The target was an AlpA family transcriptional regulator from Acinetobacter.

Target sequence: MSSCKTHTKSNEIYQFLNKKTVCKLLRISINELREQELKDDLFPRGIKSGMSKQCGVKYRYDEIIDWHLKELARRQ

Starting nanobody sequence: QLQLVESGGGLVQAGGSMRLSCAASGSILYYIMGWHRQAPGKQRELVAAIGSSATVYDDSVKGRFTISRDNTKNTVYLQMNSLKVEDTAVYYCARMGGFDESDRYWGQGTQVTVSS

Modelled complex:
């Protein structure tokens, strides 16, 4: 079983992103993502999506998208 | 290829209201969707955008325009109230995407003309 599965409520469907995909979406480095998580309490929290050490942190796509939109608007 | 089809444009008197719709041929769930406009001789500009639930507006339309979405119908709306002559433009729907420029799709546009 090589894939990590999402652990959400059965009546809700969320798309999850790994760190690499979040970085591509936000056009930042992994180090910049780590810095963003540390300095901004409003940045979406990553969650562990499985019990395996190999299952890394995942982010809800909807939370990332809304944060990204608000960040773009703040620069205006 | 995703197709976006705008509708609802036309001629309206200043002070009036109009609702634009944007029907997508595929899922828009979890994409940033937006309305842009382009007046003659001007650059295309963002009017409003909507994420999952967050919205942003250009200052010139705040309080007058409302963007919304219905993900089950793959449709985005722009409610335009208190219209002004300077709102006259071709309005374009876009799926703006987040991954790169290749994920952005545009509709062909709908004309909105506001007469005094």
């Amino acid at each position: 079983m090589s894939s990590c599965k999402t652990h959400t409520k059965s009546n809700e469907i969320y798309q999850f992103l790994n760190k690499k995909t979040v970085c591509k979406l936000l056009r930042i480095s992994i180090n910049e993502l780590r810095e963003q998580e540390l300095k901004d309490d409003l940045f979406p929290r990553g969650i562990k999506s499985g019990m395996s050490k190999q299952c890394g942190v995942k982010y809800r796509y909807d939370e990332i998208i809304d944060w990204h939109l608000k960040e773009l608007a703040r620069r205006q | 290829q995703l197709q976006l089809v705008e509708s609802g444009g036309g001629l309206v008197q200043a002070g009036g209201s109009m609702r634009l719709s944007c029907a997508a041929s595929g899922s828009i769930l979890y994409y940033i969707m937006g309305w842009h406009r382009q007046a003659p001789g001007k650059q295309r500009e963002l009017v409003a955008a909507i994420g999952s639930s967050a919205t942003v507006y250009d200052d010139s339309v705040k309080g007058r325009f409302t963007i919304s979405r219905d993900n089950t119908k793959n449709t985005v709306y722009l409610q335009m109230n208190s219209l002004k002559v300077e709102d006259t433009a071709v309005y374009y729907c876009a799926r703006m995407g987040g991954f790169d420029e290749s994920d952005r799709y545009w509709g062909q546009g709908t004309q909105v003309t506001v007469s005094s």

All structures, and all judgments of whether a mutation helped or hurt binding, were computed rather than measured.

## Candidate 1: S52A/A54K

In the binder's CDR2, Ser52 lay against target Asp62, and Ala54 against target Asp66 and Lys70. Both hydrogen-bonded to Asp66 through their backbones. The predicted effect of S52A/A54K was stronger binding, and this became the parent sequence for further mutations.

Both backbone bonds survived. Ala52 also reached target Tyr61, Lys54 gave up the Lys70 contact, and binder Gly98 gained a backbone-to-backbone hydrogen bond with target Leu25. Neither mutation was tested alone, so the credit could not be divided.

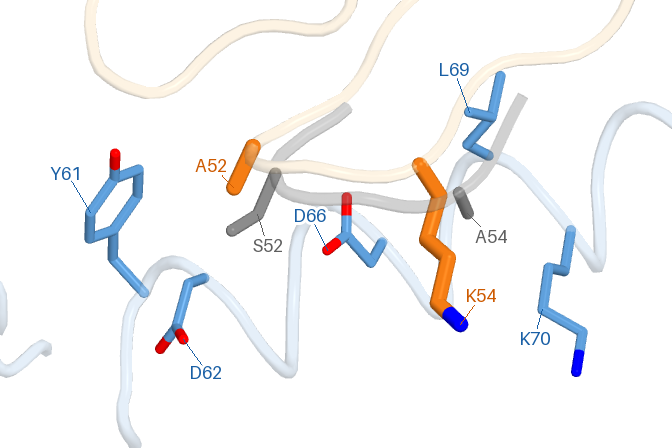
S52A/A54K, with old side chains in gray, new ones in orange, and target Tyr61, Asp62, Asp66 and Lys70 in blue. These views use one predicted model apiece and draw its polar contacts as dashes; the text follows the consensus of the predictions, so the two can differ.

## Candidate 2: L29E/G98Y

Leu29 in CDR1 touched target Gln15 and Tyr61, while the backbone of Gly98 in CDR3 bonded to target Leu25 and His68. Variant L29E/G98Y was predicted to be strongly affinity-lowering and was dropped.

No reliable bound structure emerged. A charge replacing a hydrophobic contact, or a ring crowding a close backbone approach, could each have been responsible.

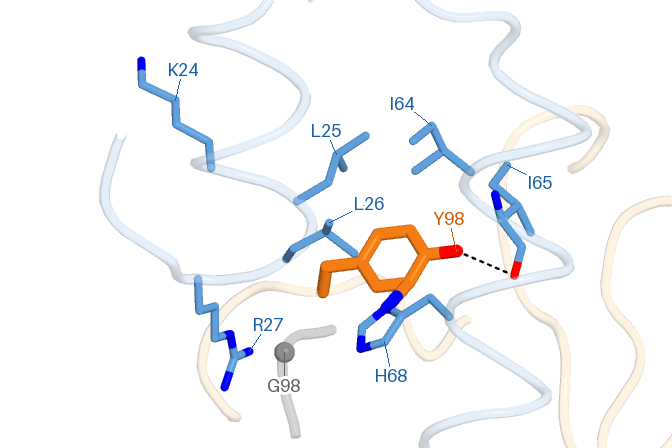
G98Y near target Leu25, Arg27, Ile65 and His68.

## Candidate 3: M96A

Met96 in CDR3 only grazed target His68 and Leu72. When M96A was put into the binder, predicted affinity fell sharply, so the methionine stayed.

Ala96 made no lasting contact. Binder Gly98 lost both its hydrogen bonds, and binder Phe99 left target Leu72 while gaining contacts with Leu26, Ile28 and Arg75. The methionine may have held the loop in shape, a role that its own slight contacts would not reveal.

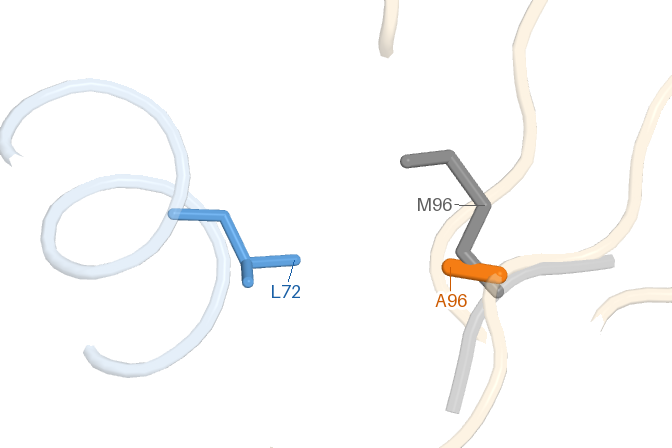
M96A beside target Leu72.

## Candidate 4: L29G

This mutation removed the binder side chain resting on target Gln15 and Tyr61. The expected effect of L29G was much weaker binding, and the parent sequence was kept.

Gly29 formed a backbone hydrogen bond to Tyr61, but the packing disappeared, as did the bond from binder Gly98 to target Leu25. The new bond probably could not offset lost hydrophobic surface and a floppier CDR1.

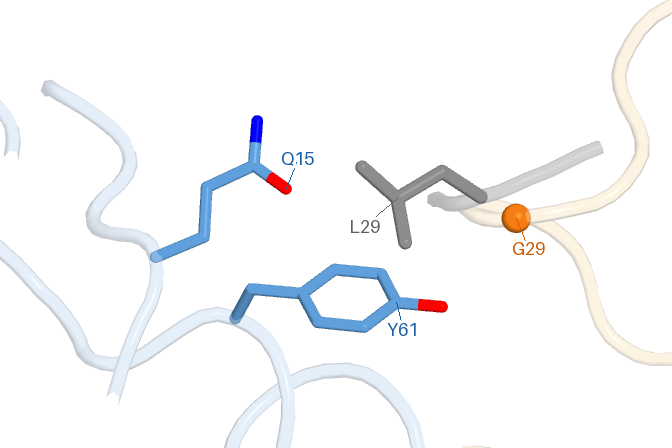
L29G with target Gln15 and Tyr61.

## Candidate 5: G51Y

Gly51 in CDR2 sat just within reach of Ile65, Asp66 and Leu69 on a target helix. Variant G51Y was computed to be severely affinity-lowering and was set aside.

The binder could no longer be placed with confidence. Glycine's lack of a side chain probably let the helix come close, leaving no room for a ring.

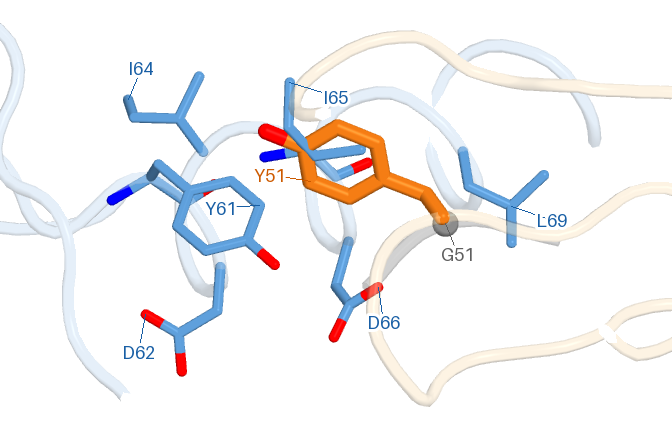
G51Y overlaid on the parent's pose, among target Tyr61, Ile65, Asp66 and Leu69.

## Candidate 6: F99Y

Phe99 in CDR3 nestled against the target's helical residues Trp67, His68, Glu71, Leu72 and Arg75. With F99Y in the binder, modelled affinity fell, and phenylalanine was retained.

Tyr99 lay instead on target Thr21 and Leu25, and binder Gly98 lost its bonds to target Leu25 and His68. Burying a hydroxyl without a partner is costly, which may explain why the ring settled elsewhere.

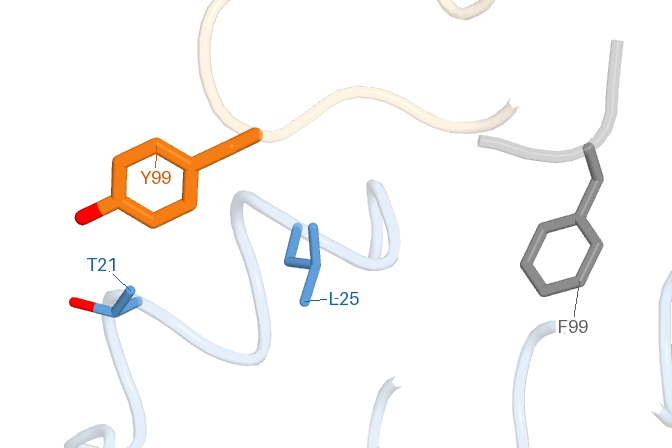
F99Y near target Thr21 and Leu25, with the parent binder overlaid on the new pose.

## Candidate 7: G51R/K54L

Binder Gly51 skirted target Ile65, Asp66 and Leu69, while binder Lys54 met Asp66 through packing and a backbone bond. The predicted effect of G51R/K54L was far weaker binding, and neither mutation was kept.

Again there was no dependable pose. Crowding at position 51 would agree with G51Y, although removing a positive charge near target Asp66 might also have contributed.

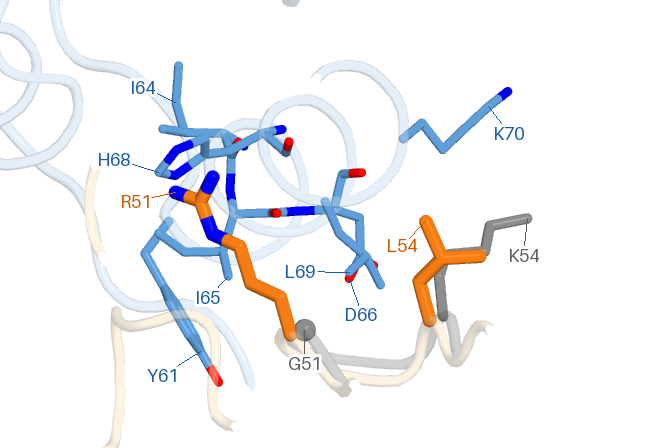
G51R/K54L overlaid on the parent's pose, near target Ile65, Asp66, Leu69 and Lys70.

## Candidate 8: Y31K

Tyr31 in CDR1 leaned on target Leu25. Variant Y31K was predicted to be strongly affinity-lowering, leaving the parent sequence unchanged.

Lys31 lost that contact and merely brushed target Tyr61. In CDR3, Gly98 lost both hydrogen bonds and Phe99 came off target Leu72. A flexible, charged chain was probably a poor substitute for a flat ring covering a leucine.

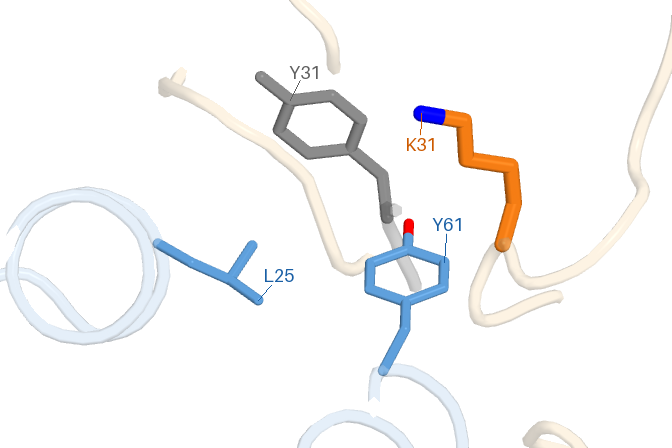
Y31K with target Leu25 and Tyr61.

## Candidate 9: A52K

Binder Ala52 fitted against target Tyr61 and Asp62, its backbone bonded to Asp66. When A52K was introduced, computed affinity dropped steeply, so alanine remained.

No trustworthy pose was found. The neighbouring aspartates might seem to invite a lysine, but a position that accommodated serine and alanine may simply have been too tight for it.

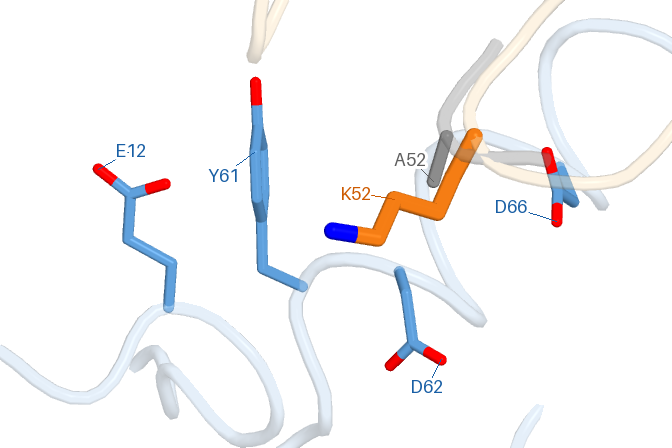
A52K near target Glu12, Tyr61, Asp62 and Asp66.

## Candidate 10: G97D

Gly97 in CDR3 made only glancing contact with target Leu25 and His68. The expected effect of G97D was stronger binding, and it joined S52A/A54K in the parent sequence.

Asp97 lay against Arg27 in a target loop and formed a salt bridge with it. The gain probably came from adding a complementary charge without sacrificing contacts elsewhere.

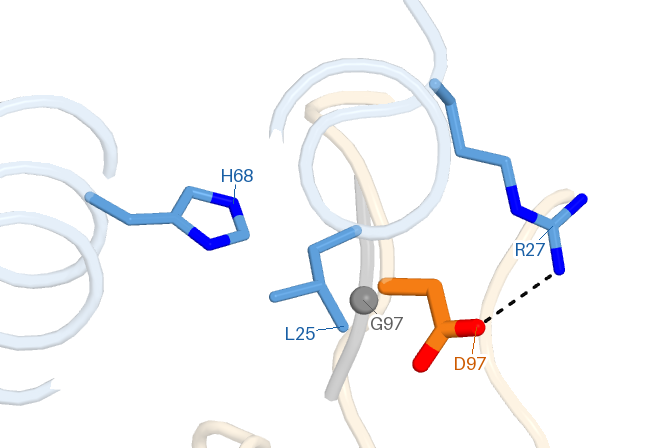
G97D with target Leu25, Arg27 and His68.

## Candidate 11: R104W

Arg104 in CDR3 scarcely reached target Leu72. Variant R104W was modelled as strongly affinity-lowering and was discarded.

Trp104 did pack against Leu72, binder Met96 settled on target His68 and Leu72, and binder Leu46 reached target Gln76. However, binder Asp97 lost its packing and salt bridge with target Arg27. That loss apparently outweighed both the new packing and the relief of a like-charge approach between binder Arg95 and the same arginine.

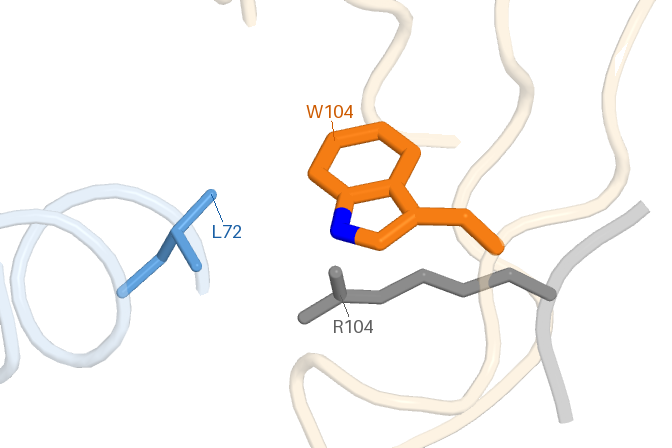
R104W beside target Leu72.

## Candidate 12: Y31F/Y105F

Binder Tyr31 covered target Leu25, and Tyr105 in CDR3 hydrogen-bonded to target Arg27. When Y31F/Y105F removed both hydroxyls, predicted affinity roughly held, and the parent sequence was kept.

Phe31 still covered Leu25, suggesting that the ring was what mattered there. Phe105 hardly met Arg27, and binder Tyr30 lost its hydrogen bond and packing with target Gln15, seemingly at little net cost.

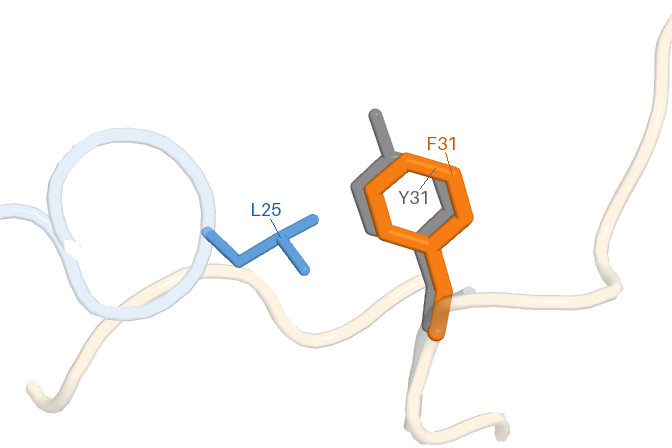
Y31F beside target Leu25.

## Candidate 13: Y105M

This mutation replaced the whole ring of binder Tyr105, the hydrogen-bond partner of target Arg27. The computed effect of Y105M was binding neither clearly stronger nor weaker, and it was not carried forward.

Met105 had no persistent target contact. Together with the previous candidate, this suggested that the tyrosine's hydrogen bond was dispensable.

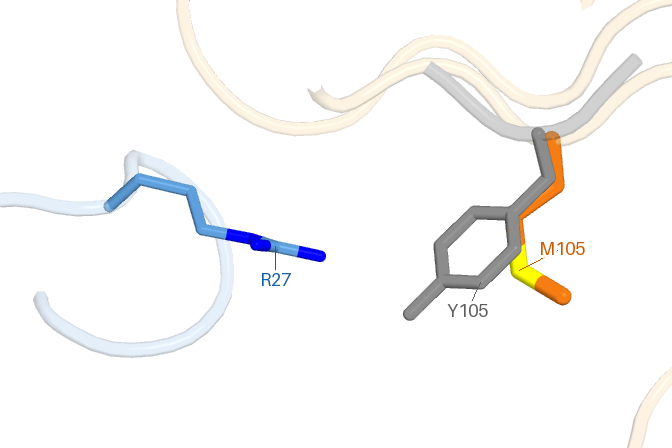
Y105M beside target Arg27.

## Candidate 14: Y31R

In the parent sequence, Tyr31 still rested on target Leu25. Variant Y31R was predicted to be affinity-lowering and was not adopted.

Arg31 kept the Leu25 contact and binder Met96 gained one with target Leu72, but binder Leu29 came off target Tyr61. Arginine's flat guanidinium group may imitate a ring better than lysine does, though neither charged residue matched the aromatics.

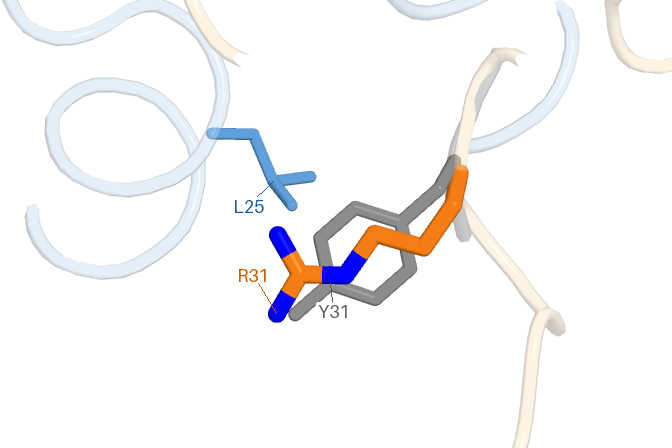
Y31R beside target Leu25.

## Candidate 15: F99L

Binder Phe99 spanned target Trp67, His68, Glu71, Leu72 and Arg75. When F99L was put into the binder, predicted affinity fell sharply, and the parent sequence stood.

Leu99 retained only Glu71 and Arg75, adding a backbone bond to the latter. Binder Ile32 and Met96 gained contact with target Leu72, but binder Leu29, Tyr30 and Lys54 each lost an interaction. Hydrophobicity alone seemed insufficient where a broad, nonpolar ring had lain along the helix.

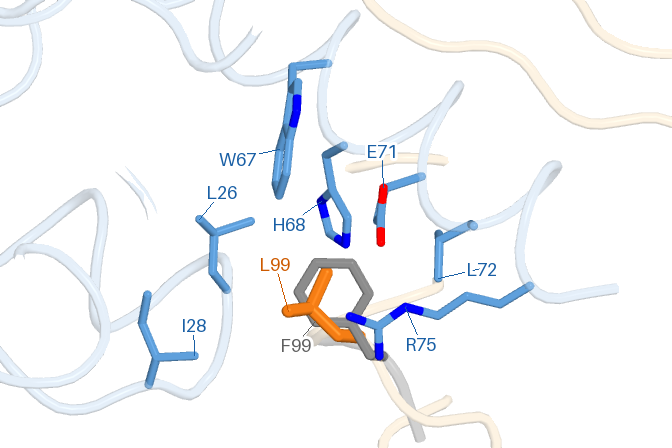
F99L among target Trp67, His68, Glu71, Leu72 and Arg75.

## Candidate 16: I32V

Ile32 in CDR1 sat on target His68 and Leu69. The predicted effect of I32V was stronger binding, and the mutation was kept.

Val32 preserved both contacts and added target Leu72, which binder Met96 now also packed against. Trimming a methyl group may have let the binder seat more snugly. Binder Gly98 lost its bond to target Leu25, so that bond, also missing from several poorer candidates, was apparently not essential.

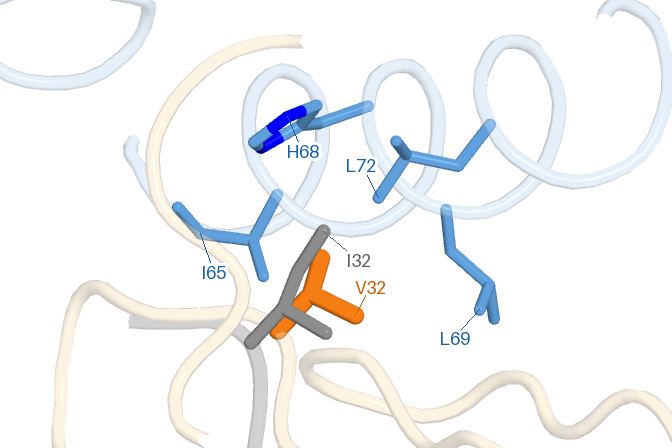
I32V with target Ile65, His68, Leu69 and Leu72.

## The resulting design

The best design carried I32V/S52A/A54K/G97D and was predicted to bind far better than the starting nanobody.

Final sequence: QLQLVESGGGLVQAGGSMRLSCAASGSILYYVMGWHRQAPGKQRELVAAIGASKTVYDDSVKGRFTISRDNTKNTVYLQMNSLKVEDTAVYYCARMDGFDESDRYWGQGTQVTVSS

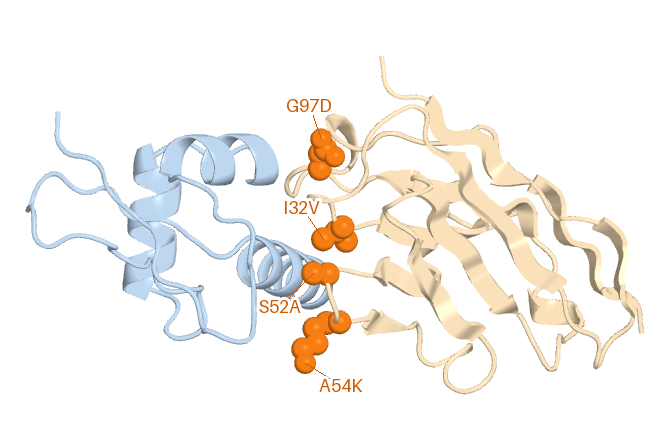
The whole final complex, with the target in pale blue, the binder in pale orange, and side chains that differ from the start as orange spheres.

The predictions favored a binder that gripped the target helix running through Tyr61 to Arg75 with all three CDRs. On the binder, this meant phenylalanine at 99, a compact valine at 32, and leucine at 29 against target Tyr61. Binder Tyr30 and an aromatic ring at 31 covered target Leu25, while binder Met96 touched target Leu72 and probably supported CDR3.

Polar contacts flanked this packing. The backbone of binder residues 52 to 54 and the Ser53 side chain held target Asp66, with small residues favored at 51 and 52. Binder Asp97 and Asp103 paired with target Arg27, whereas binder position 105 tolerated change.

The predictions disfavored bulk at binder positions 51 and 52, positive charge at 31, stripping the side chain at 29 or 96, and even conservative replacements of Phe99. They also argued against gaining hydrophobic contact, as tryptophan at 104 did, at the expense of the salt bridge to target Arg27.